Interviewer: The target is bacterial holo-[acyl-carrier-protein] synthase, with this sequence: MAILGLGTDIVEISRIQAVVERTGERLARRILSPSEWQHYQQHQQPVRFLAKRFAVKEAAAKAFGTGIRNGLAFNQFEVVNDALGKPTLRLHSRAAELAVELGVKSLHVTLADERRYACATVIIES

The starting minibinder is: GPSKEELVKQLKNTLKMVEPLPPDFAKKNAENLLSFAKALKDKELKKKFKKLTLDFMRRMGFIH

Predicted starting complex, target first:
């Protein structure tokens, strides 16, 4: 019953646009889970969708304190909206194992965006 | 895990990241952080996080 970590990340949407224009789908493939990839391909604002997912997953990695290394990957953090439309995180593979090892009972996510930026904060609680 | 001092530092760093955002957006993010602080079970961290976030919001002119 303690906070295990807090992370915040801010993403400039035009920077994501530039990466997608330069590298096609490579960024999205690296960041998104299979389910998120399917939503991305059908989304009316795919760059904004990707920017928002990236912000949450970067914030989560910061909150865990380990970075994206040692078998941890962005696609292991899946952003899922609950029935009220609020973002939550579902963890897979190494991210799920790490959560068990650390005694994580909940992850709290906030996500907001506006014309230029997406901002996410993740708090991990035991 | 991190000490309470490290967690306070993480919040301070978050507020520094939020500060240069467009004012309405910075306010929205500060409100989200305040809601997180209010939900904390650790009494000491709750008090520190609330104070830091409210002080930030007052300094920015988001509240009185």
């Amino acid at each position: 019953m303690a906070i295990l970590g807090l992370g915040t990340d801010i993403v400039e949407i035009s920077r994501i646009q530039a990466v997608v224009e330069r590298t096609g789908e490579r960024l999205a493939r690296r960041i998104l889970s299979p389910s998120e990839w399917q939503h991305y391909q059908q989304h009316q604002q795919p760059v904004r969708f990707l920017a928002k997912r990236f912000a949450v997953k970067e914030a989560a990695a910061k909150a865990f304190g380990t970075g994206i290394r040692n078998g941890l990957a962005f696609n292991q953090f899946e952003v899922v909206n609950d029935a009220l439309g609020k973002p939550t995180l579902r963890l897979h593979s190494r991210a799920a194992e790490l959560a068990v090892e650390l005694g994580v009972k909940s992850l709290h996510v906030t996500l907001a965006d506006e014309r230029r930026y997406a901002c996410a904060t993740v708090i991990i609680e035991s | 895990g991190p000490s309470k001092e490290e967690l306070v530092k993480q919040l301070k760093n978050t507020l520094k990241m939020v500060e240069p955002l467009p004012p309405d957006f910075a306010k929205k993010n500060a409100e989200n952080l305040l809601s997180f602080a209010k939900a904390l079970k650790d009494k000491e961290l709750k008090k520190k996080f609330k104070k830091l976030t409210l002080d930030f919001m007052r300094r920015m002119g988001f509240i009185h």

Designer: All structures and outcomes here are computed predictions, untested by experiment.

Interviewer: Binder loop residue L40 rests against target I3. Is the L40→M variant predicted to bind more strongly or more weakly than the starting design?

Designer: Neither, it is about on par. Methionine still touches I3, although binder F36 loses target T121. Either hydrophobic side chain seems to serve, and the working design keeps L40.

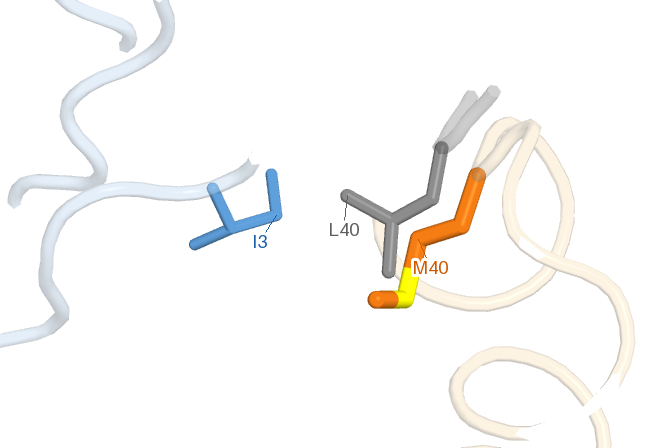
L40→M beside target I3, with the old side chain gray, the new one orange and target residues blue. Only one of the repeated predictions is pictured each time, with dashes for its possible hydrogen bonds; a bond that most other predictions lack is treated as absent in the text.

Interviewer: F25, in the binder's second helix, touches target A112, D113, E114, Y117, A118 and C119. Does predicted binding rise after F25→Y?

Designer: No, it falls sharply, and the binder cannot be placed reliably. Tyrosine adds only a hydroxyl, so the site may lack room or a partner for it.

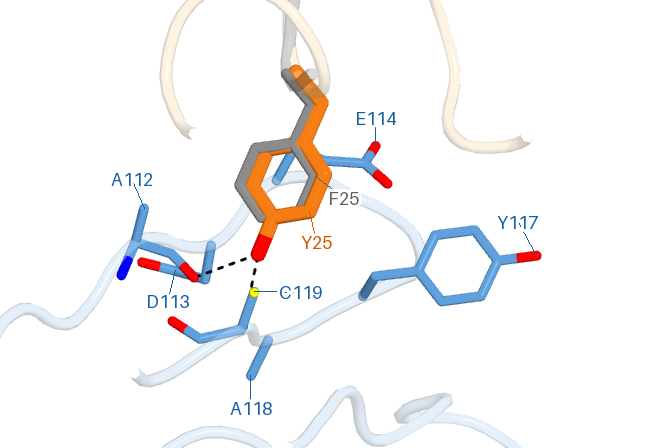
F25→Y near target A112 to E114 and Y117 to C119.

Interviewer: What consequence does F25→W have at that same patch?

Designer: Predicted binding becomes much weaker, again with no trustworthy placement. Tryptophan is still aromatic, but its larger ring system probably doesn't fit.

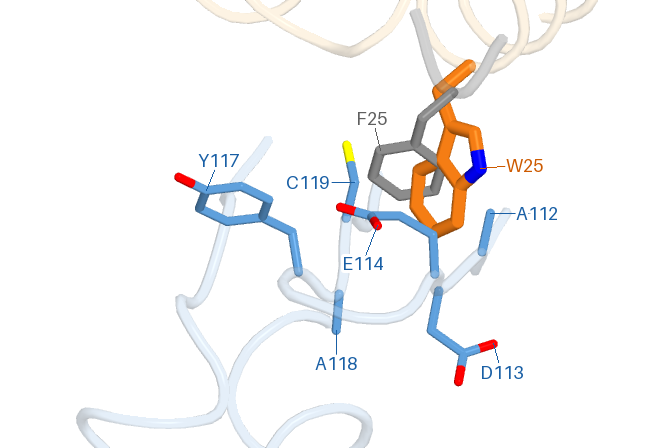
F25→W near target A112 to E114 and Y117 to C119.

Interviewer: Is the binder worse after F25→D replaces that ring with an acid?

Designer: Yes, it is predicted to bind far worse, and its position is uncertain. Aspartate likely gives up hydrophobic packing while bringing negative charge near target D113 and E114. F25 stays.

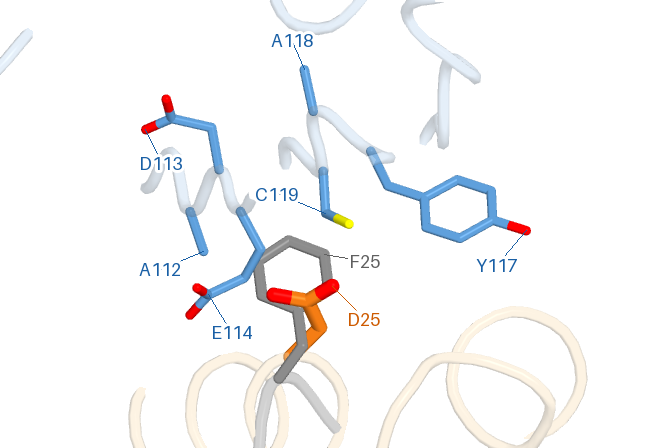
F25→D near target A112 to E114 and Y117 to C119.

Interviewer: Q10, in the binder's first helix, touches target L6 and hydrogen-bonds to its backbone. Does Q10→A improve or worsen binding?

Designer: It improves predicted binding and enters the working design. Alanine loses the hydrogen bond but still touches L6. Its strong preference for helices may outweigh a bond made by a flexible side chain.

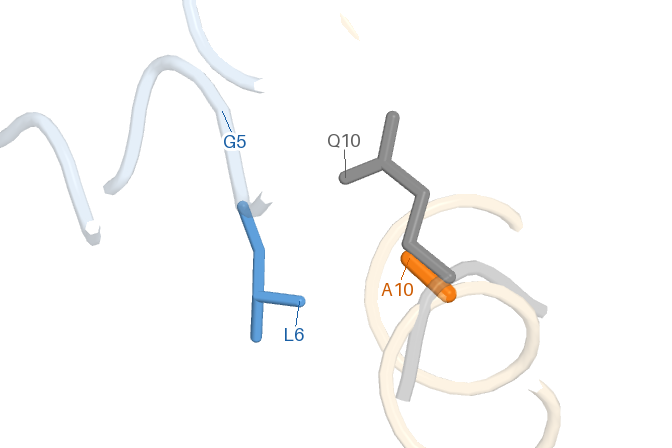
Q10→A beside target G5 and L6.

Interviewer: Binder M17, in the first helix, touches target T8 and I10, while binder loop residue L21 meets I10 and Y117. Is the M17→L + L21→G variant stronger or weaker than the working design?

Designer: Much weaker, by prediction. L17 only grazes T8 and I10, G21 makes no lasting contact, and binder P22 loses Y117. Glycine may loosen the loop, but neither substitution can be blamed alone.

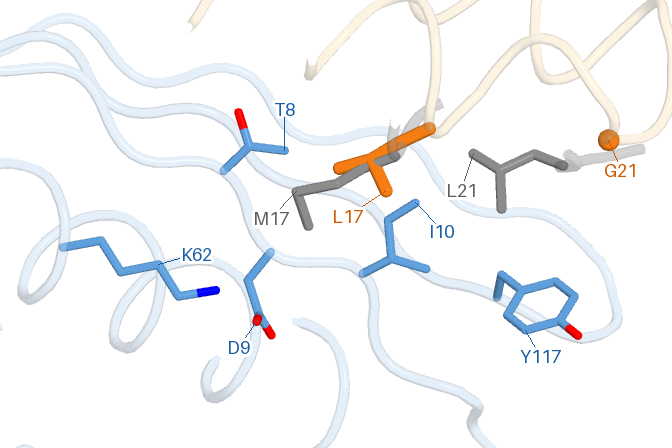
M17→L + L21→G near target T8, I10 and Y117.

Interviewer: Binder L7, in the first helix, lies against target I3 and G5. Does binding rise after L7→K?

Designer: No, predicted binding falls steeply, leaving no dependable bound arrangement. Burying a charge against this nonpolar stretch of strand is probably costly.

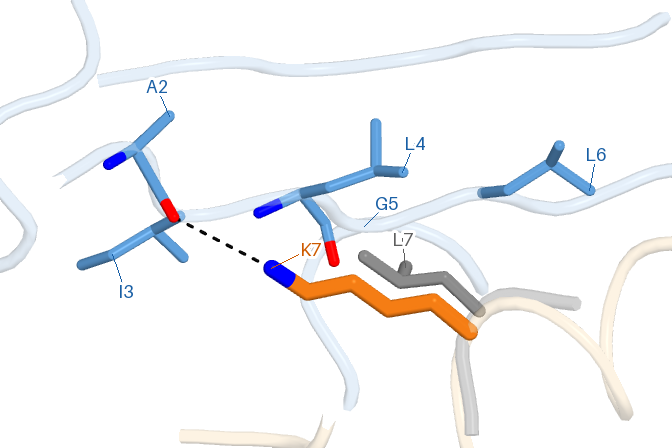
L7→K beside target A2 through L6.

Interviewer: Binder M17 touches target T8 and I10, and binder L40 now touches I3 and I123. What does M17→N + L40→K do to binding?

Designer: It becomes far weaker in the prediction, and the binder's placement is unclear. Both substitutions put polar groups near target isoleucines, a plausible penalty, though their effects can't be separated.

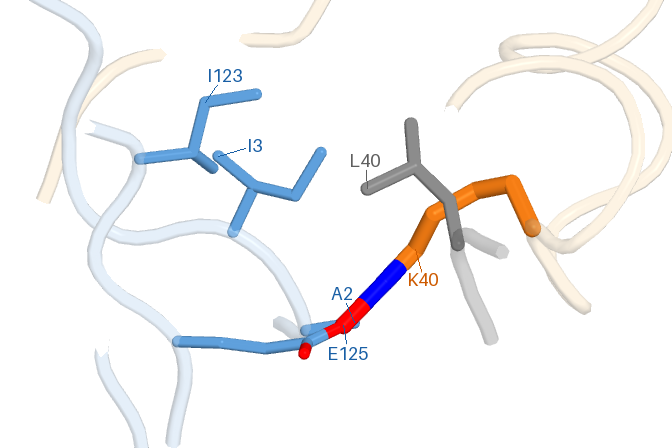
L40→K near target A2, I3, I123 and E125.

Interviewer: Is the binder worse with M17→T alone, opposite target T8 and I10?

Designer: Yes, it is expected to bind much worse. Threonine keeps I10 and loses T8. Its polar, branched side chain may suit both the helix and the neighboring isoleucine poorly.

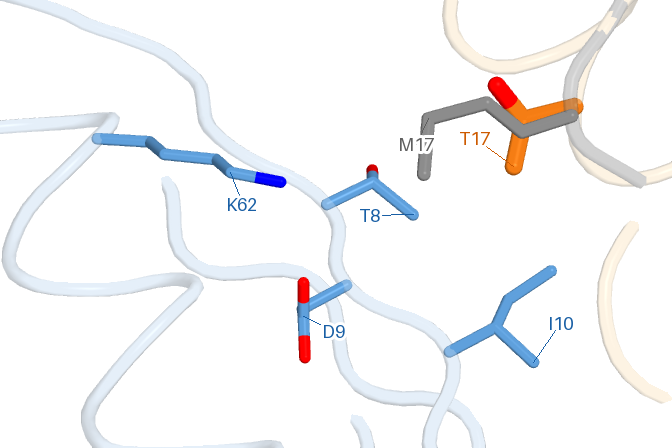
M17→T near target T8, D9, I10 and K62.

Interviewer: N29, in the binder's second helix, touches target C119. Can you tell me whether N29→F improves or worsens binding?

Designer: It greatly worsens predicted binding. Phenylalanine reaches target T110, C119, A120 and T121, but binder F25 loses A118. The added ring may crowd F25, so touching more of the target need not help.

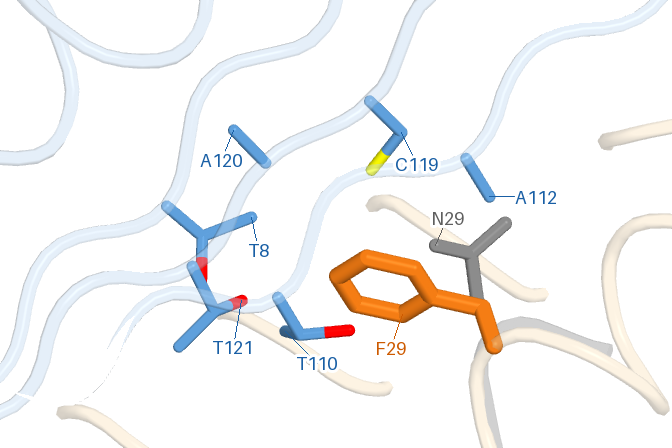
N29→F near target T110, C119, A120 and T121.

Interviewer: Binder loop residue P22 touches target Y117, beside the patch F25 covers. Is the P22→A + F25→L variant a stronger or weaker binder?

Designer: Weaker, the prediction says. A22 meets target E114 instead, and L25 keeps the patch except A118. Binder V18 gains target I10, and binder K28 hydrogen-bonds to the D113 backbone, but binder A10 and N29 lose L6 and C119, respectively. Leucine may fill the site less well, or the loop may miss proline's rigidity. The working design still carries only Q10→A.

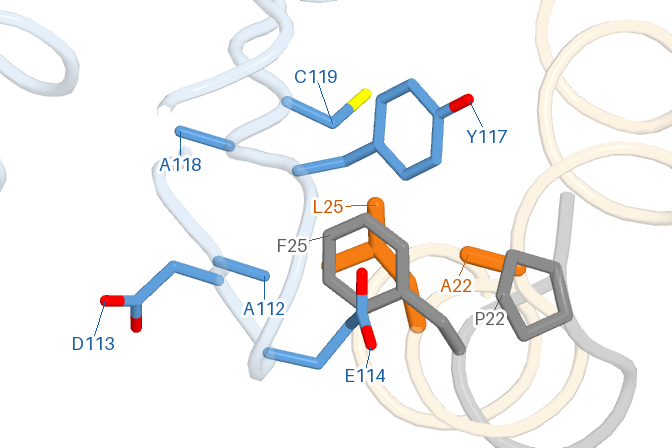
P22→A + F25→L near target E114, Y117 and A118.

Interviewer: K47 and K48, in the binder's third helix, have no persistent contact with the target. Does binding rise after K47→E + K48→I?

Designer: Yes, predicted binding rises, and both join the working design. Neither new residue settles against the target, but binder L11 gains target L6, and binder L40 gains E125. The effect seems indirect, perhaps through less charge repulsion in this lysine-rich helix. Which substitution matters is unresolved.

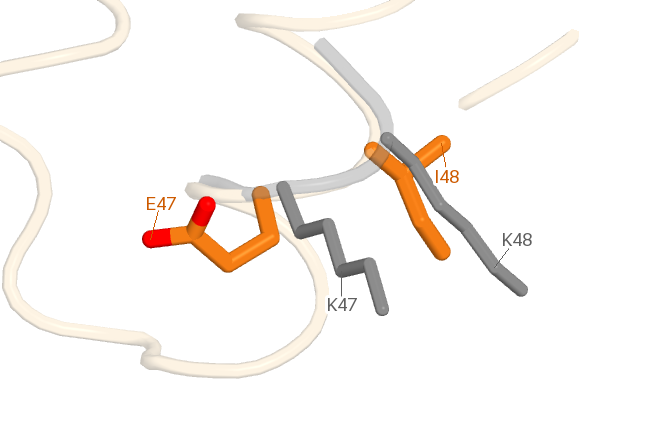
K47→E + K48→I, with no target residue close enough to be drawn.

Interviewer: Back at binder M17, against target T8 and I10, is the binder worse after M17→H?

Designer: Yes, far worse in the prediction. Histidine only brushes I10, and binder L40 loses target E125. A rigid, polar ring probably sits badly here.

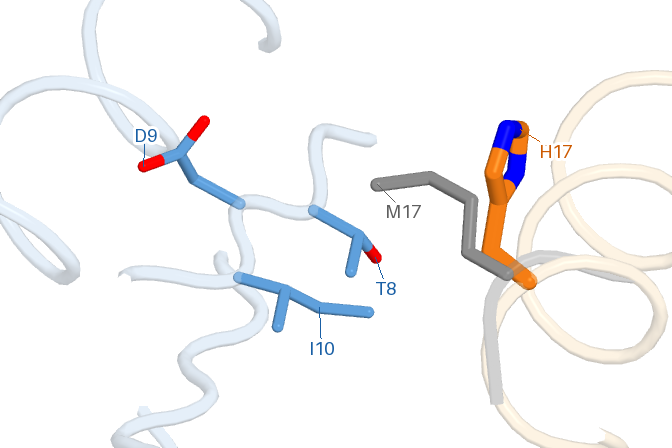
M17→H beside target T8, D9 and I10.

Interviewer: Binder T14, a helical turn from M17, also touches target T8 and hydrogen-bonds to it. Does T14→Y + M17→N improve or worsen binding?

Designer: It markedly worsens modelled binding. Y14 touches T8 and I10 without the hydrogen bond, N17 scarcely reaches I10, and binder L11 and F49 both lose target L6. Tyrosine's bulk may shift the helix, though asparagine could also be responsible.

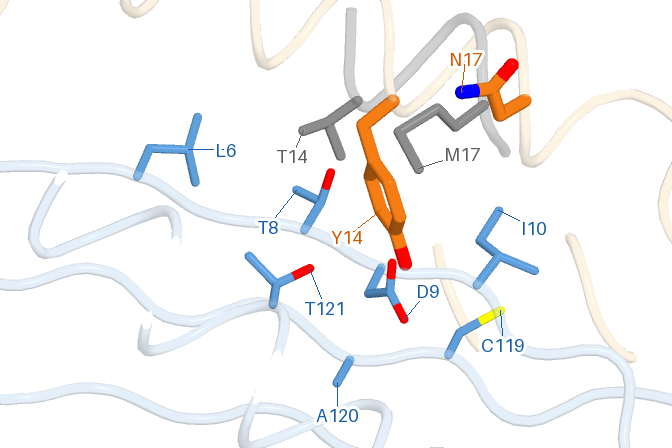
T14→Y + M17→N near target L6, T8 and I10.

Interviewer: F36, in the binder's second helix, covers target H108, V109, T110, T121 and I123. Is the F36→M variant stronger or weaker than the working design?

Designer: It is predicted to be stronger, and is carried forward. Methionine keeps those partners except V109, while binder L40 gains H108. A flexible hydrophobic chain may follow the strands' surface better than a rigid ring.

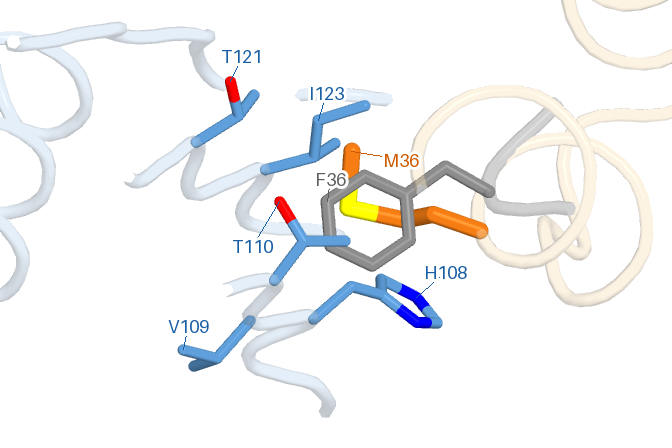
F36→M near target H108, V109, T110, T121 and I123.

Interviewer: F49, in the binder's third helix, touches target I3, L6 and I123. Does binding rise after F49→Y?

Designer: No, predicted binding stays flat. Tyrosine keeps the same partners, and binder D42 gains a hydrogen bond to the backbone of target I3. There seems to be room for a hydroxyl here, unlike at position 25, but the working design retains F49.

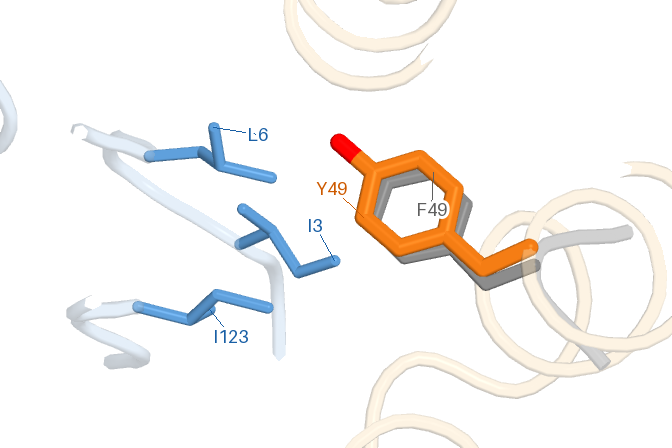
F49→Y beside target I3, L6 and I123.

Interviewer: What consequence does M17→A have, shortening the binder side chain that meets target T8 and I10?

Designer: Essentially none; predicted binding is about unchanged, and M17 stays. Alanine hardly reaches I10, so lost contacts alone don't explain the threonine and histidine results. A nonpolar, helix-friendly residue may matter more than reach, although those variants come from earlier working designs.

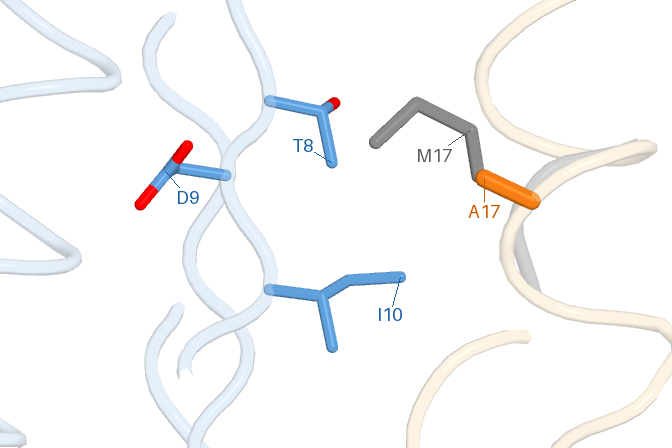
M17→A beside target T8, D9 and I10.

Interviewer: Which design comes out best overall?

Designer: The one carrying Q10→A + F36→M + K47→E + K48→I. It is predicted to bind far better than the start, with a confidently modelled interface. Its sequence is: GPSKEELVKALKNTLKMVEPLPPDFAKKNAENLLSMAKALKDKELKEIFKKLTLDFMRRMGFIH

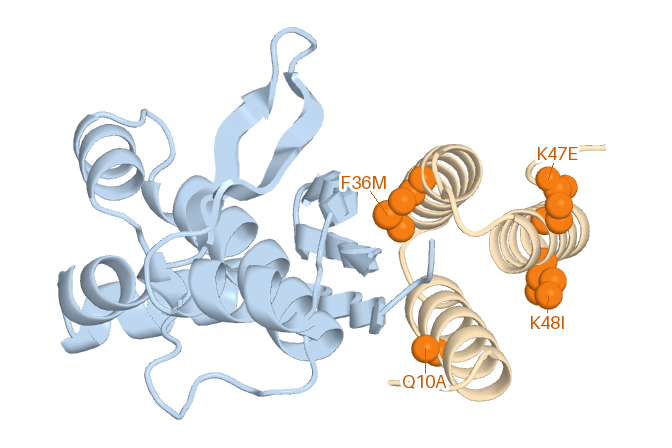
The final complex, with the target pale blue, the binder pale orange and side chains that differ from the start as orange spheres.

Interviewer: So what does this target want from a binder?

Designer: The predictions favor a mostly hydrophobic face, sized to fit the target's strands. Binder F25 covers the patch around target A112 and Y117, and no alternative tried matches it. Binder L7, L40 and F49 surround target I3, with methionine tolerated at 40 and tyrosine at 49. Small alanine is preferred at 10, against target L6, and flexible methionine at 36, over H108, T110, T121 and I123. Position 17 accepts methionine or alanine.

They also support keeping binder T14, with its hydrogen bond to target T8, and binder L21 and P22 against target Y117, along with E47 and I48 outside the interface, though that evidence comes only from paired substitutions. They disfavor lysine at 7, a larger ring or an acid at 25, polar side chains at 17 and a bulky ring at 29.